# Designing a minibinder against a bacterial DUF302 domain-containing protein

Target sequence: MRLYLLEDFTSDQITAITSRLNEMELAGAMEGIYWLPCPQELLSDVQKDHTEECGPHCMAVEINGTELRMELLVRARNKLRCECVSYASPELRAHMIKYIDDMLTELDIYV

Starting binder: QKIRKRFPSFSENDLGNTIKAKYILYFILKNEYGFSDEEIKELYKKGKSFKELYNEYVVPFLQ

The predicted pose of the binder on its target:
Amino acid sequence: MRLYLLEDFTSDQITAITSRLNEMELAGAMEGIYWLPCPQELLSDVQKDHTEECGPHCMAVEINGTELRMELLVRARNKLRCECVSYASPELRAHMIKYIDDMLTELDIYV
Amino acid sequence: QKIRKRFPSFSENDLGNTIKAKYILYFILKNEYGFSDEEIKELYKKGKSFKELYNEYVVPFLQ
């Protein structure tokens, strides 16, 4: 499993991050899981073709204790196993990492 | 205080697999047991941990 991992947040920082993710309505049903939607234009051809049946395609963020993890695998919200579940391209990965880093900067949390 | 930024490339243990394990539990709850997202959230509100839910709902499918 490939991850973007940020660790050693304070409890106040974790609270701020979770409040922001909840305000954005990104919380999944499983505790600590948030679904970051992937921009359609950055998806692979297979993922674009599968959007209606398997999508939306998202990258999972888990907040656990003092850590934030984003899995670099793109997952489909409506299909557990499919060819469209694959690792993010370098471009998509950079975009989604920047999205997280920008959110942290807006919260005055510096990585 | 220092935020550590890392890119681990290996999947080694349960800690590295919790996202996958939660994803699997979610689909089993939905597709095998017919839970809605709201019903799944209610399980957590009743104080059941992820580990308890995994043992109850996922382990029976691992033969």

Every structure and binding outcome here is a computed prediction, and nothing has been measured.

## P8I

Swapping the binder's P8 for isoleucine raises computed binding. Both residues, in the binder's strand, make a backbone hydrogen bond with target L3 and rest against L3 and L5, while binder F7 now also reaches target L72. Isoleucine probably suits strand pairing better than proline, whose ring restricts the backbone. This mutant becomes the incumbent, the best design so far and the base for further swaps.

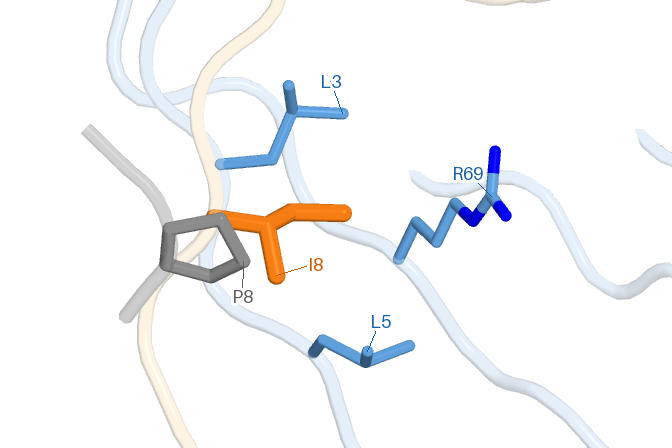
P8I beside target L3, L5 and R69, with the old side chain in gray, the new one in orange and target residues in blue. These views use one predicted model apiece and draw its polar contacts as dashes; the text counts only contacts that most of the models share.

## R6E

The R6E mutant is predicted to bind more weakly than the incumbent. This strand position keeps its backbone bond and side-chain contact with target L5, but a salt bridge to target E7 gives way to two neighboring negative charges. The reversal is the likely cost, and R6 stays.

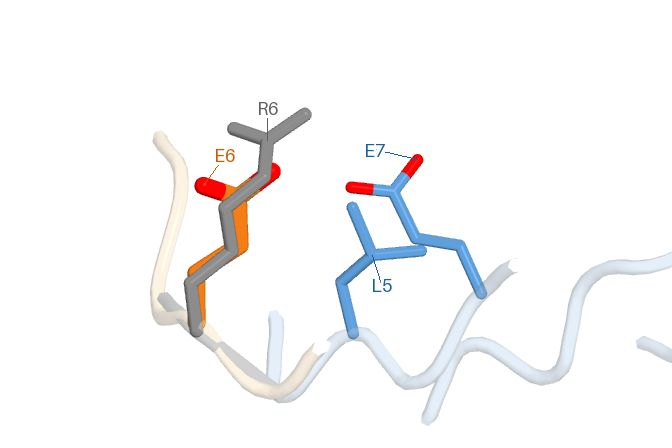
R6E with target L5 and E7.

## I3M, I19W, K20R and L25F

Together, I3M, I19W, K20R and L25F rank far lower and are dropped. In the incumbent, loop residue I3 nestles against target L6, F9, I109 and V111. On the first helix, I19 meets target E62, R69 and E71, K20 grazes E71 and R75, and L25 covers M30. The mutant cannot be placed reliably on the target, so there are no new contacts to read. Crowding by tryptophan is only a guess.

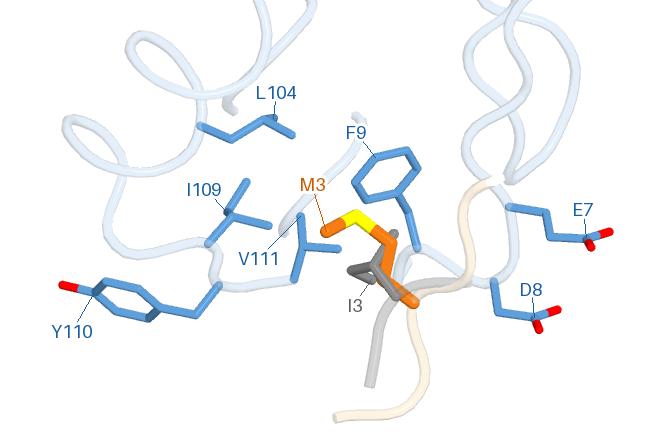
I3M with target E7, D8, F9, L104 and I109 through V111.

## K20L, L25Y, Y26W and F27W

The calculation disfavors K20L, L25Y, Y26W and F27W, all on the first helix. L20 only brushes target R75, Y25 still covers M30, and W27 keeps the loop from N78 to L80. W26 holds M30 but loses tyrosine's contact with A29. The larger rings find no new partners, which suggests that bulk adds little here, though no single swap can be blamed. None is kept.

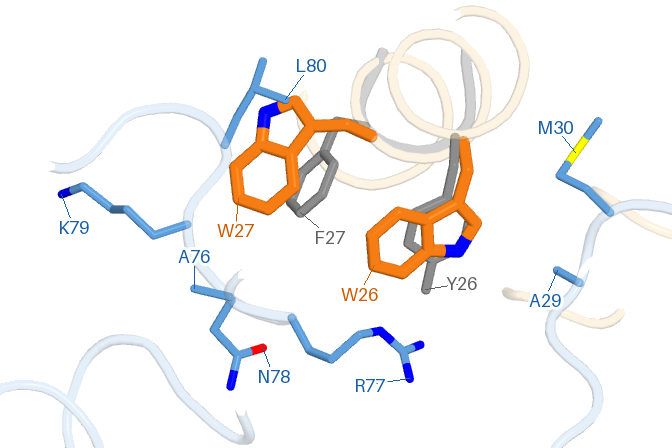
F27W and Y26W with target A29, M30 and A76 through L80.

## F10A

F10A leaves computed binding about the same. This strand residue loses its side-chain contact with target L3 but keeps its backbone bond to M1. Meanwhile, binder E12 picks up target M1, and binder R4 forms a salt bridge with target D8. Either the ring matters little or these gains offset its loss. The incumbent stands.

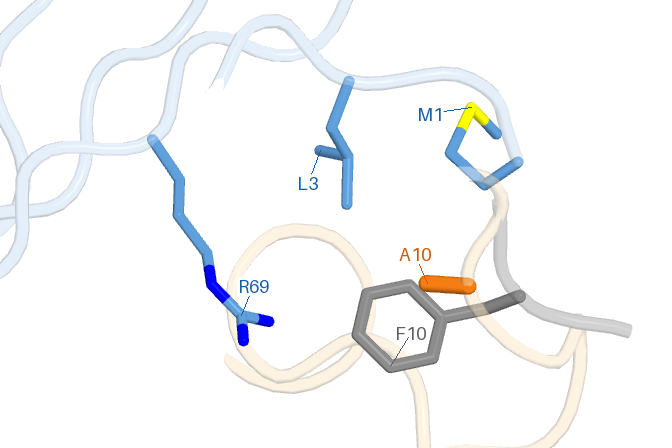
F10A with target M1, L3 and R69.

## R6L

With R6L, computed binding goes down. Leucine preserves the backbone bond and side-chain contact with target L5 but cannot form a salt bridge with E7. Since a neutral residue and an acidic one both rank below arginine, the salt bridge itself seems valuable, beyond simply avoiding repulsion. R6 remains.

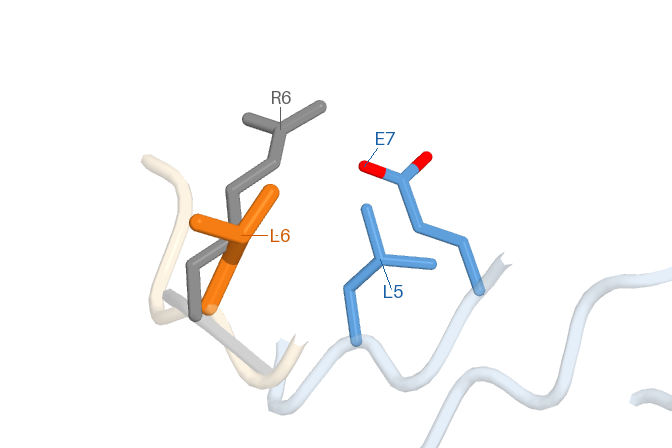
R6L with target L5 and E7.

## K5R and Y23I

The mutant carrying K5R and Y23I is predicted to bind far more tightly. In the strand, R5 retains lysine's salt bridge to target D101 and its contacts with Y4, L6 and V111, and adds a hydrogen bond to Y4. On the first helix, I23 still meets target W35 and R75, but gives up L80 and tyrosine's hydrogen bonds to the backbone of A76 and K79.

Binder I24 now touches target L80 and binder I19 reaches target I33, so the helix may settle better with a smaller residue at 23. The credit cannot be divided between the swaps, and both enter the new incumbent.

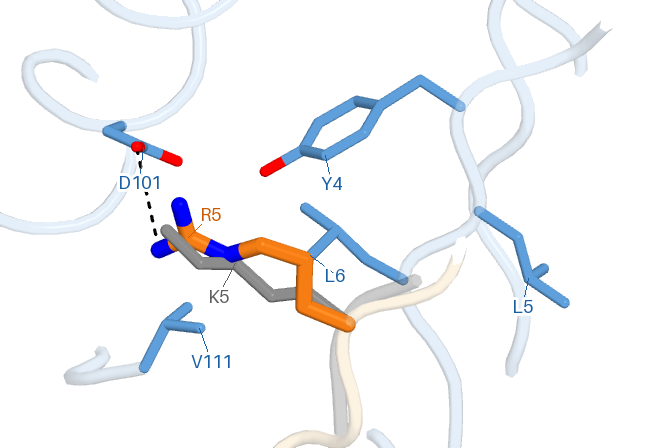
K5R with target Y4, L5, L6, D101 and V111.

## F10L and E32H

F10L with E32H ranks about level with the incumbent. Leucine reproduces phenylalanine's backbone bond to target M1 and its contact with L3, while position 32 on the first helix has no lasting partner as either residue. A nearly unchanged interface fits the result, and neither swap is adopted.

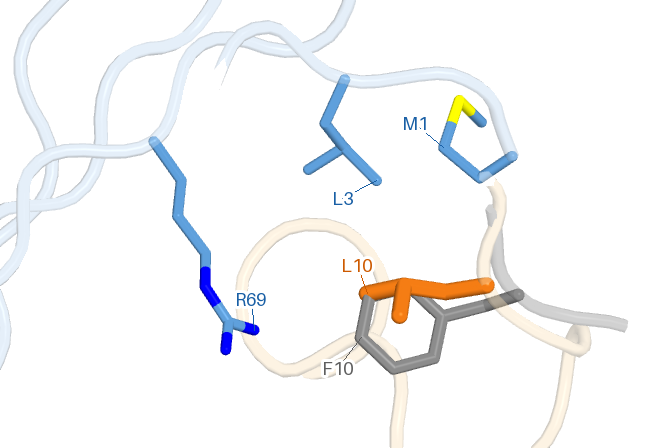
F10L with target M1, L3 and R69.

## E12D and I19V

Computed binding hardly moves with E12D and I19V. Loop residue 12 goes from having no stable partner to skimming target M1. On the first helix, the shorter valine keeps target E62 and E71 but lets go of I33 and R69. The trimming appears tolerated, but the incumbent stays.

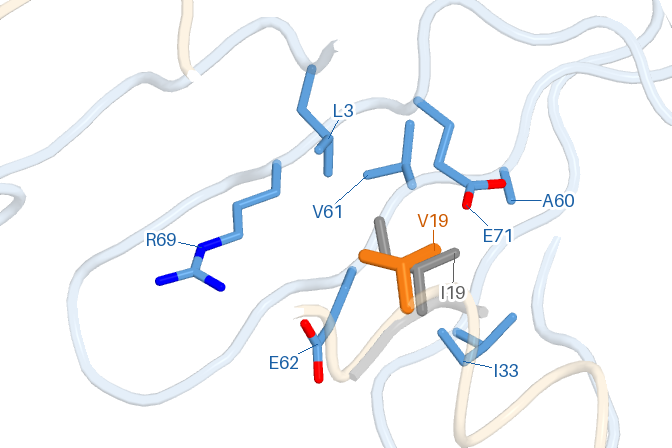
I19V with target L3, I33, A60 through E62, R69 and E71.

## T18A, I19E, F27Y and K41L

Combining T18A, I19E, F27Y and K41L sends computed binding sharply down. At the start of the first helix, A18 loses threonine's hydrogen bond to target E62, and E19 puts a negative charge beside that same glutamate while leaving I33, R69 and E71. Y27 gains a hydrogen bond to the backbone of target A76, and L41, on the second helix, touches A29 as lysine did. The changes around E62 look the likeliest cause, although they are not tested separately. All are discarded.

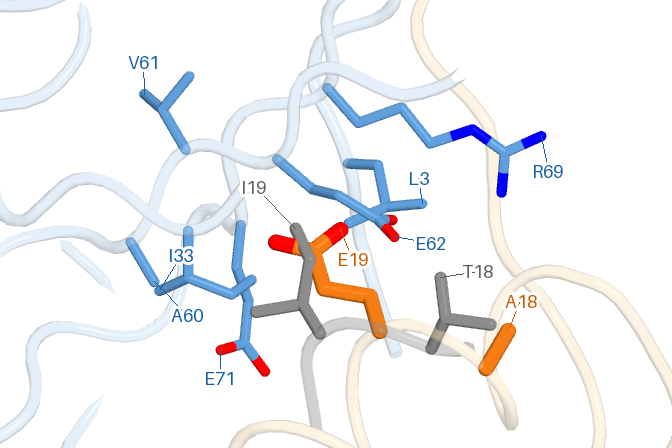
I19E and T18A with target L3, I33, A60 through E62, R69 and E71.

## E12D, L15P, N17D and I19V

The calculation favors E12D, L15P, N17D and I19V, and the set becomes part of the incumbent. Loop positions 12 and 15 have no consistent target contact before or after. D17 replaces asparagine's glancing contacts with a negative charge near target E71, normally a liability. V19 trades target I33 for L3 while keeping E62, R69 and E71, and binder S9 gains target R2.

E12D and I19V made no clear difference as a pair, which points to L15P, N17D or the combination. Proline might stiffen the loop in a useful shape, but the contacts do not explain the gain.

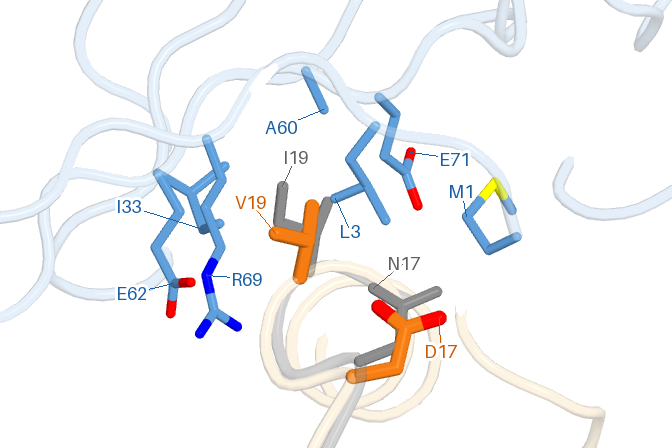
I19V and N17D with target M1, L3, I33, A60, E62, R69 and E71.

## R6E, S9T, K22Q and Y26V

Much weaker binding is predicted for R6E, S9T, K22Q and Y26V. E6 again faces target E7 with the same charge, while T9 touches R2 just as serine did. On the first helix, Q22 reduces lysine's salt bridge with target E62 to a hydrogen bond and loses the bond to the backbone of E31. V26 keeps M30 but not A29. R6E was already disfavored alone, and the lost charge at 22 may compound it. The incumbent is unchanged.

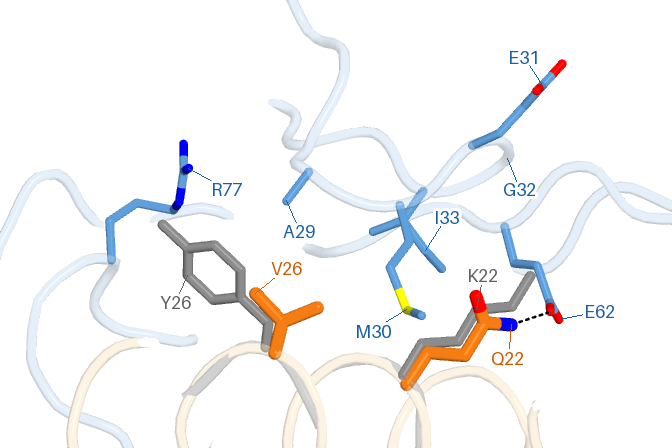
K22Q and Y26V with target A29 through I33, E62 and R77.

## F10Y

F10Y makes no appreciable difference to the ranking and is not kept. Tyrosine preserves the contacts with target M1 and L3 and adds a hydrogen bond to R69, but binder V19 loses touch with that arginine. With alanine and leucine also tolerated, position 10 seems to serve mainly through its backbone.

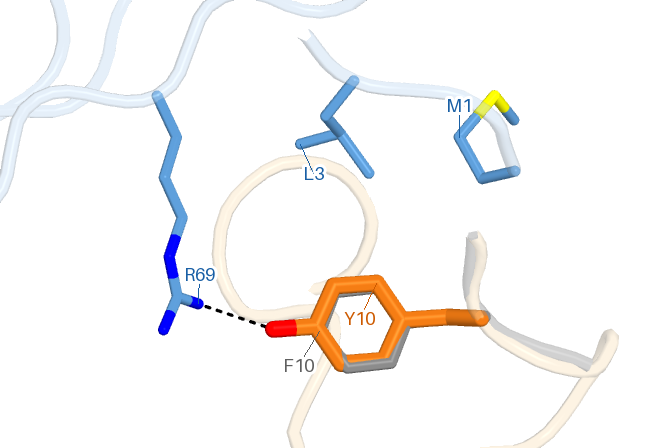
F10Y with target M1, L3 and R69.

## Q1E, R6K, F7N and F10L

The Q1E, R6K, F7N and F10L mutant ranks far below the incumbent. E1 loses glutamine's faint contacts at the binder's tip, and much of the strand disengages. K6 has neither the backbone bond to target L5 nor the salt bridge to E7, and L10 no longer pairs with M1. Where F7 lay against target Y4, L72 and I97, N7 only grazes L3 and Y4.

F10L was tolerated earlier, so a polar residue in F7's hydrophobic site is a plausible trigger, though R6K may contribute. Nothing carries forward.

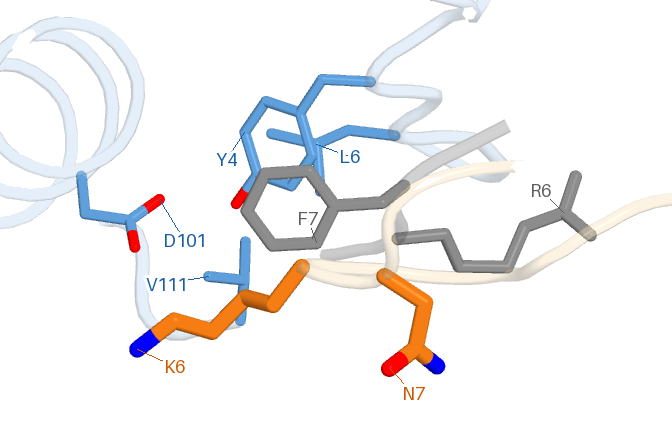
R6K and F7N with target Y4, L6, D101 and V111, the old binder laid onto the new pose.

## F7Y, G16E, I40W and K41M

F7Y, G16E, I40W and K41M are strongly disfavored as a group and are set aside. Y7 keeps target Y4 and I97 but exchanges L72 for M1. In the loop, E16 retains glycine's backbone hydrogen bond to target R69. On the second helix, W40 extends from target A29 to M30, while M41 loses A29. These modest shifts do not account for so large a drop. A hydroxyl in a hydrophobic site, or strain from replacing a loop glycine, might contribute.

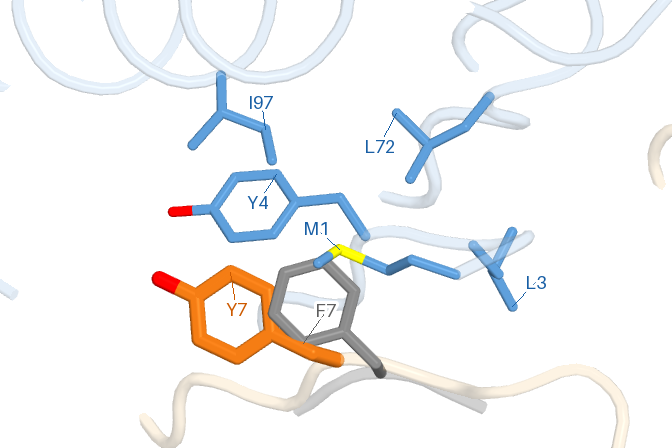
F7Y with target M1, L3, Y4, L72 and I97.

## I3Y, F7M, T18R and V19R

Computed binding falls steeply with I3Y, F7M, T18R and V19R. Y3 keeps isoleucine's partners and adds target L104, I109 and Y110, including a backbone bond to Y110. However, M7 loses target L72, and R18 loses the hydrogen bond to E62. R19 forms a salt bridge with target E71, but sits near the positive R75 and leaves L3 and R69. Binder G16 also loses its bond to R69. Disruption around the start of the helix may outweigh the gains at position 3, and the incumbent holds.

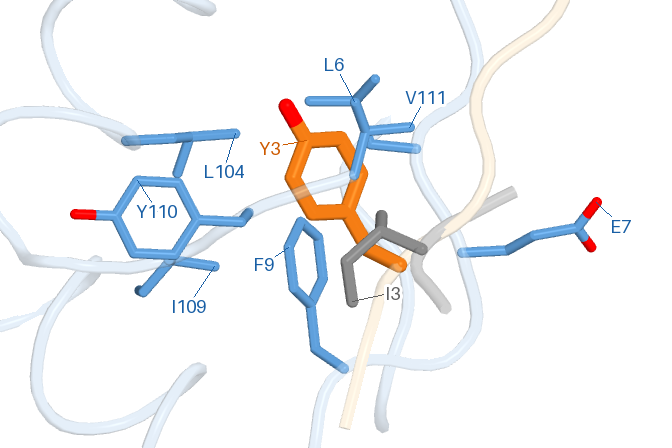
I3Y with target L6, E7, F9, L104 and I109 through V111.

## R4M and R5N

R4M with R5N is predicted to bind about as tightly as the incumbent, which stays. In the strand, M4 keeps its backbone bond and side-chain contact with target E7 but loses the salt bridge. N5 hydrogen-bonds to target Y4 and still touches V111, while giving up L6 and the salt bridge to D101. Binder I3 gains target I109. These two salt bridges seem more dispensable than that of R6.

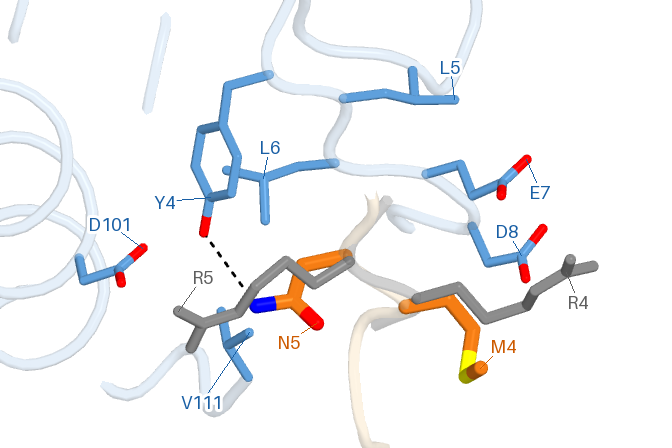
R5N and R4M with target Y4 through D8, D101 and V111.

## The final design

The best design overall carries K5R, P8I, E12D, L15P, N17D, I19V and Y23I. It is predicted to bind far more tightly than the start, with a confidently modelled interface.

Final binder: QKIRRRFISFSDNDPGDTVKAKIILYFILKNEYGFSDEEIKELYKKGKSFKELYNEYVVPFLQ

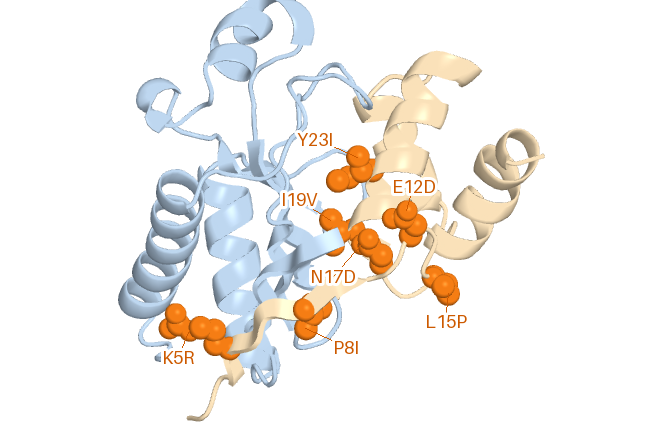
The whole final complex, with the target in pale blue, the binder in pale orange and side chains that differ from the start as orange spheres.

## What this target wants from a binder

The predictions favor a strand that pairs binder positions 4, 6, 8 and 10 with target E7, L5, L3 and M1. Single swaps support arginine at 6, beside target E7, and isoleucine over proline at 8. Position 10 accepts several side chains, and the charges at 4 and 5 appear optional. Hydrophobic I3 meets target L6, F9 and V111, while F7 meets Y4, L72 and I97. Every mutant replacing either ranks far lower, though always with other swaps present.

On the first helix, the favored pattern is T18 and K22 bonding to target E62, a compact hydrophobic residue at 19, and I23 against W35 and R75, the last supported only together with K5R. Binder L25, Y26, I40 and Y44 cover the target's A29 and M30 patch, and F27 lies along R77 to L80. The preceding binder loop is favored with G16, P15 and D17, although their separate contributions are unknown.

The calculation argues against an acidic or neutral hydrophobic residue at 6. Less certainly, since the swaps came in groups, it also argues against charge or bulk at 19, giving up the bonds to target E62, and larger rings at 25 to 27.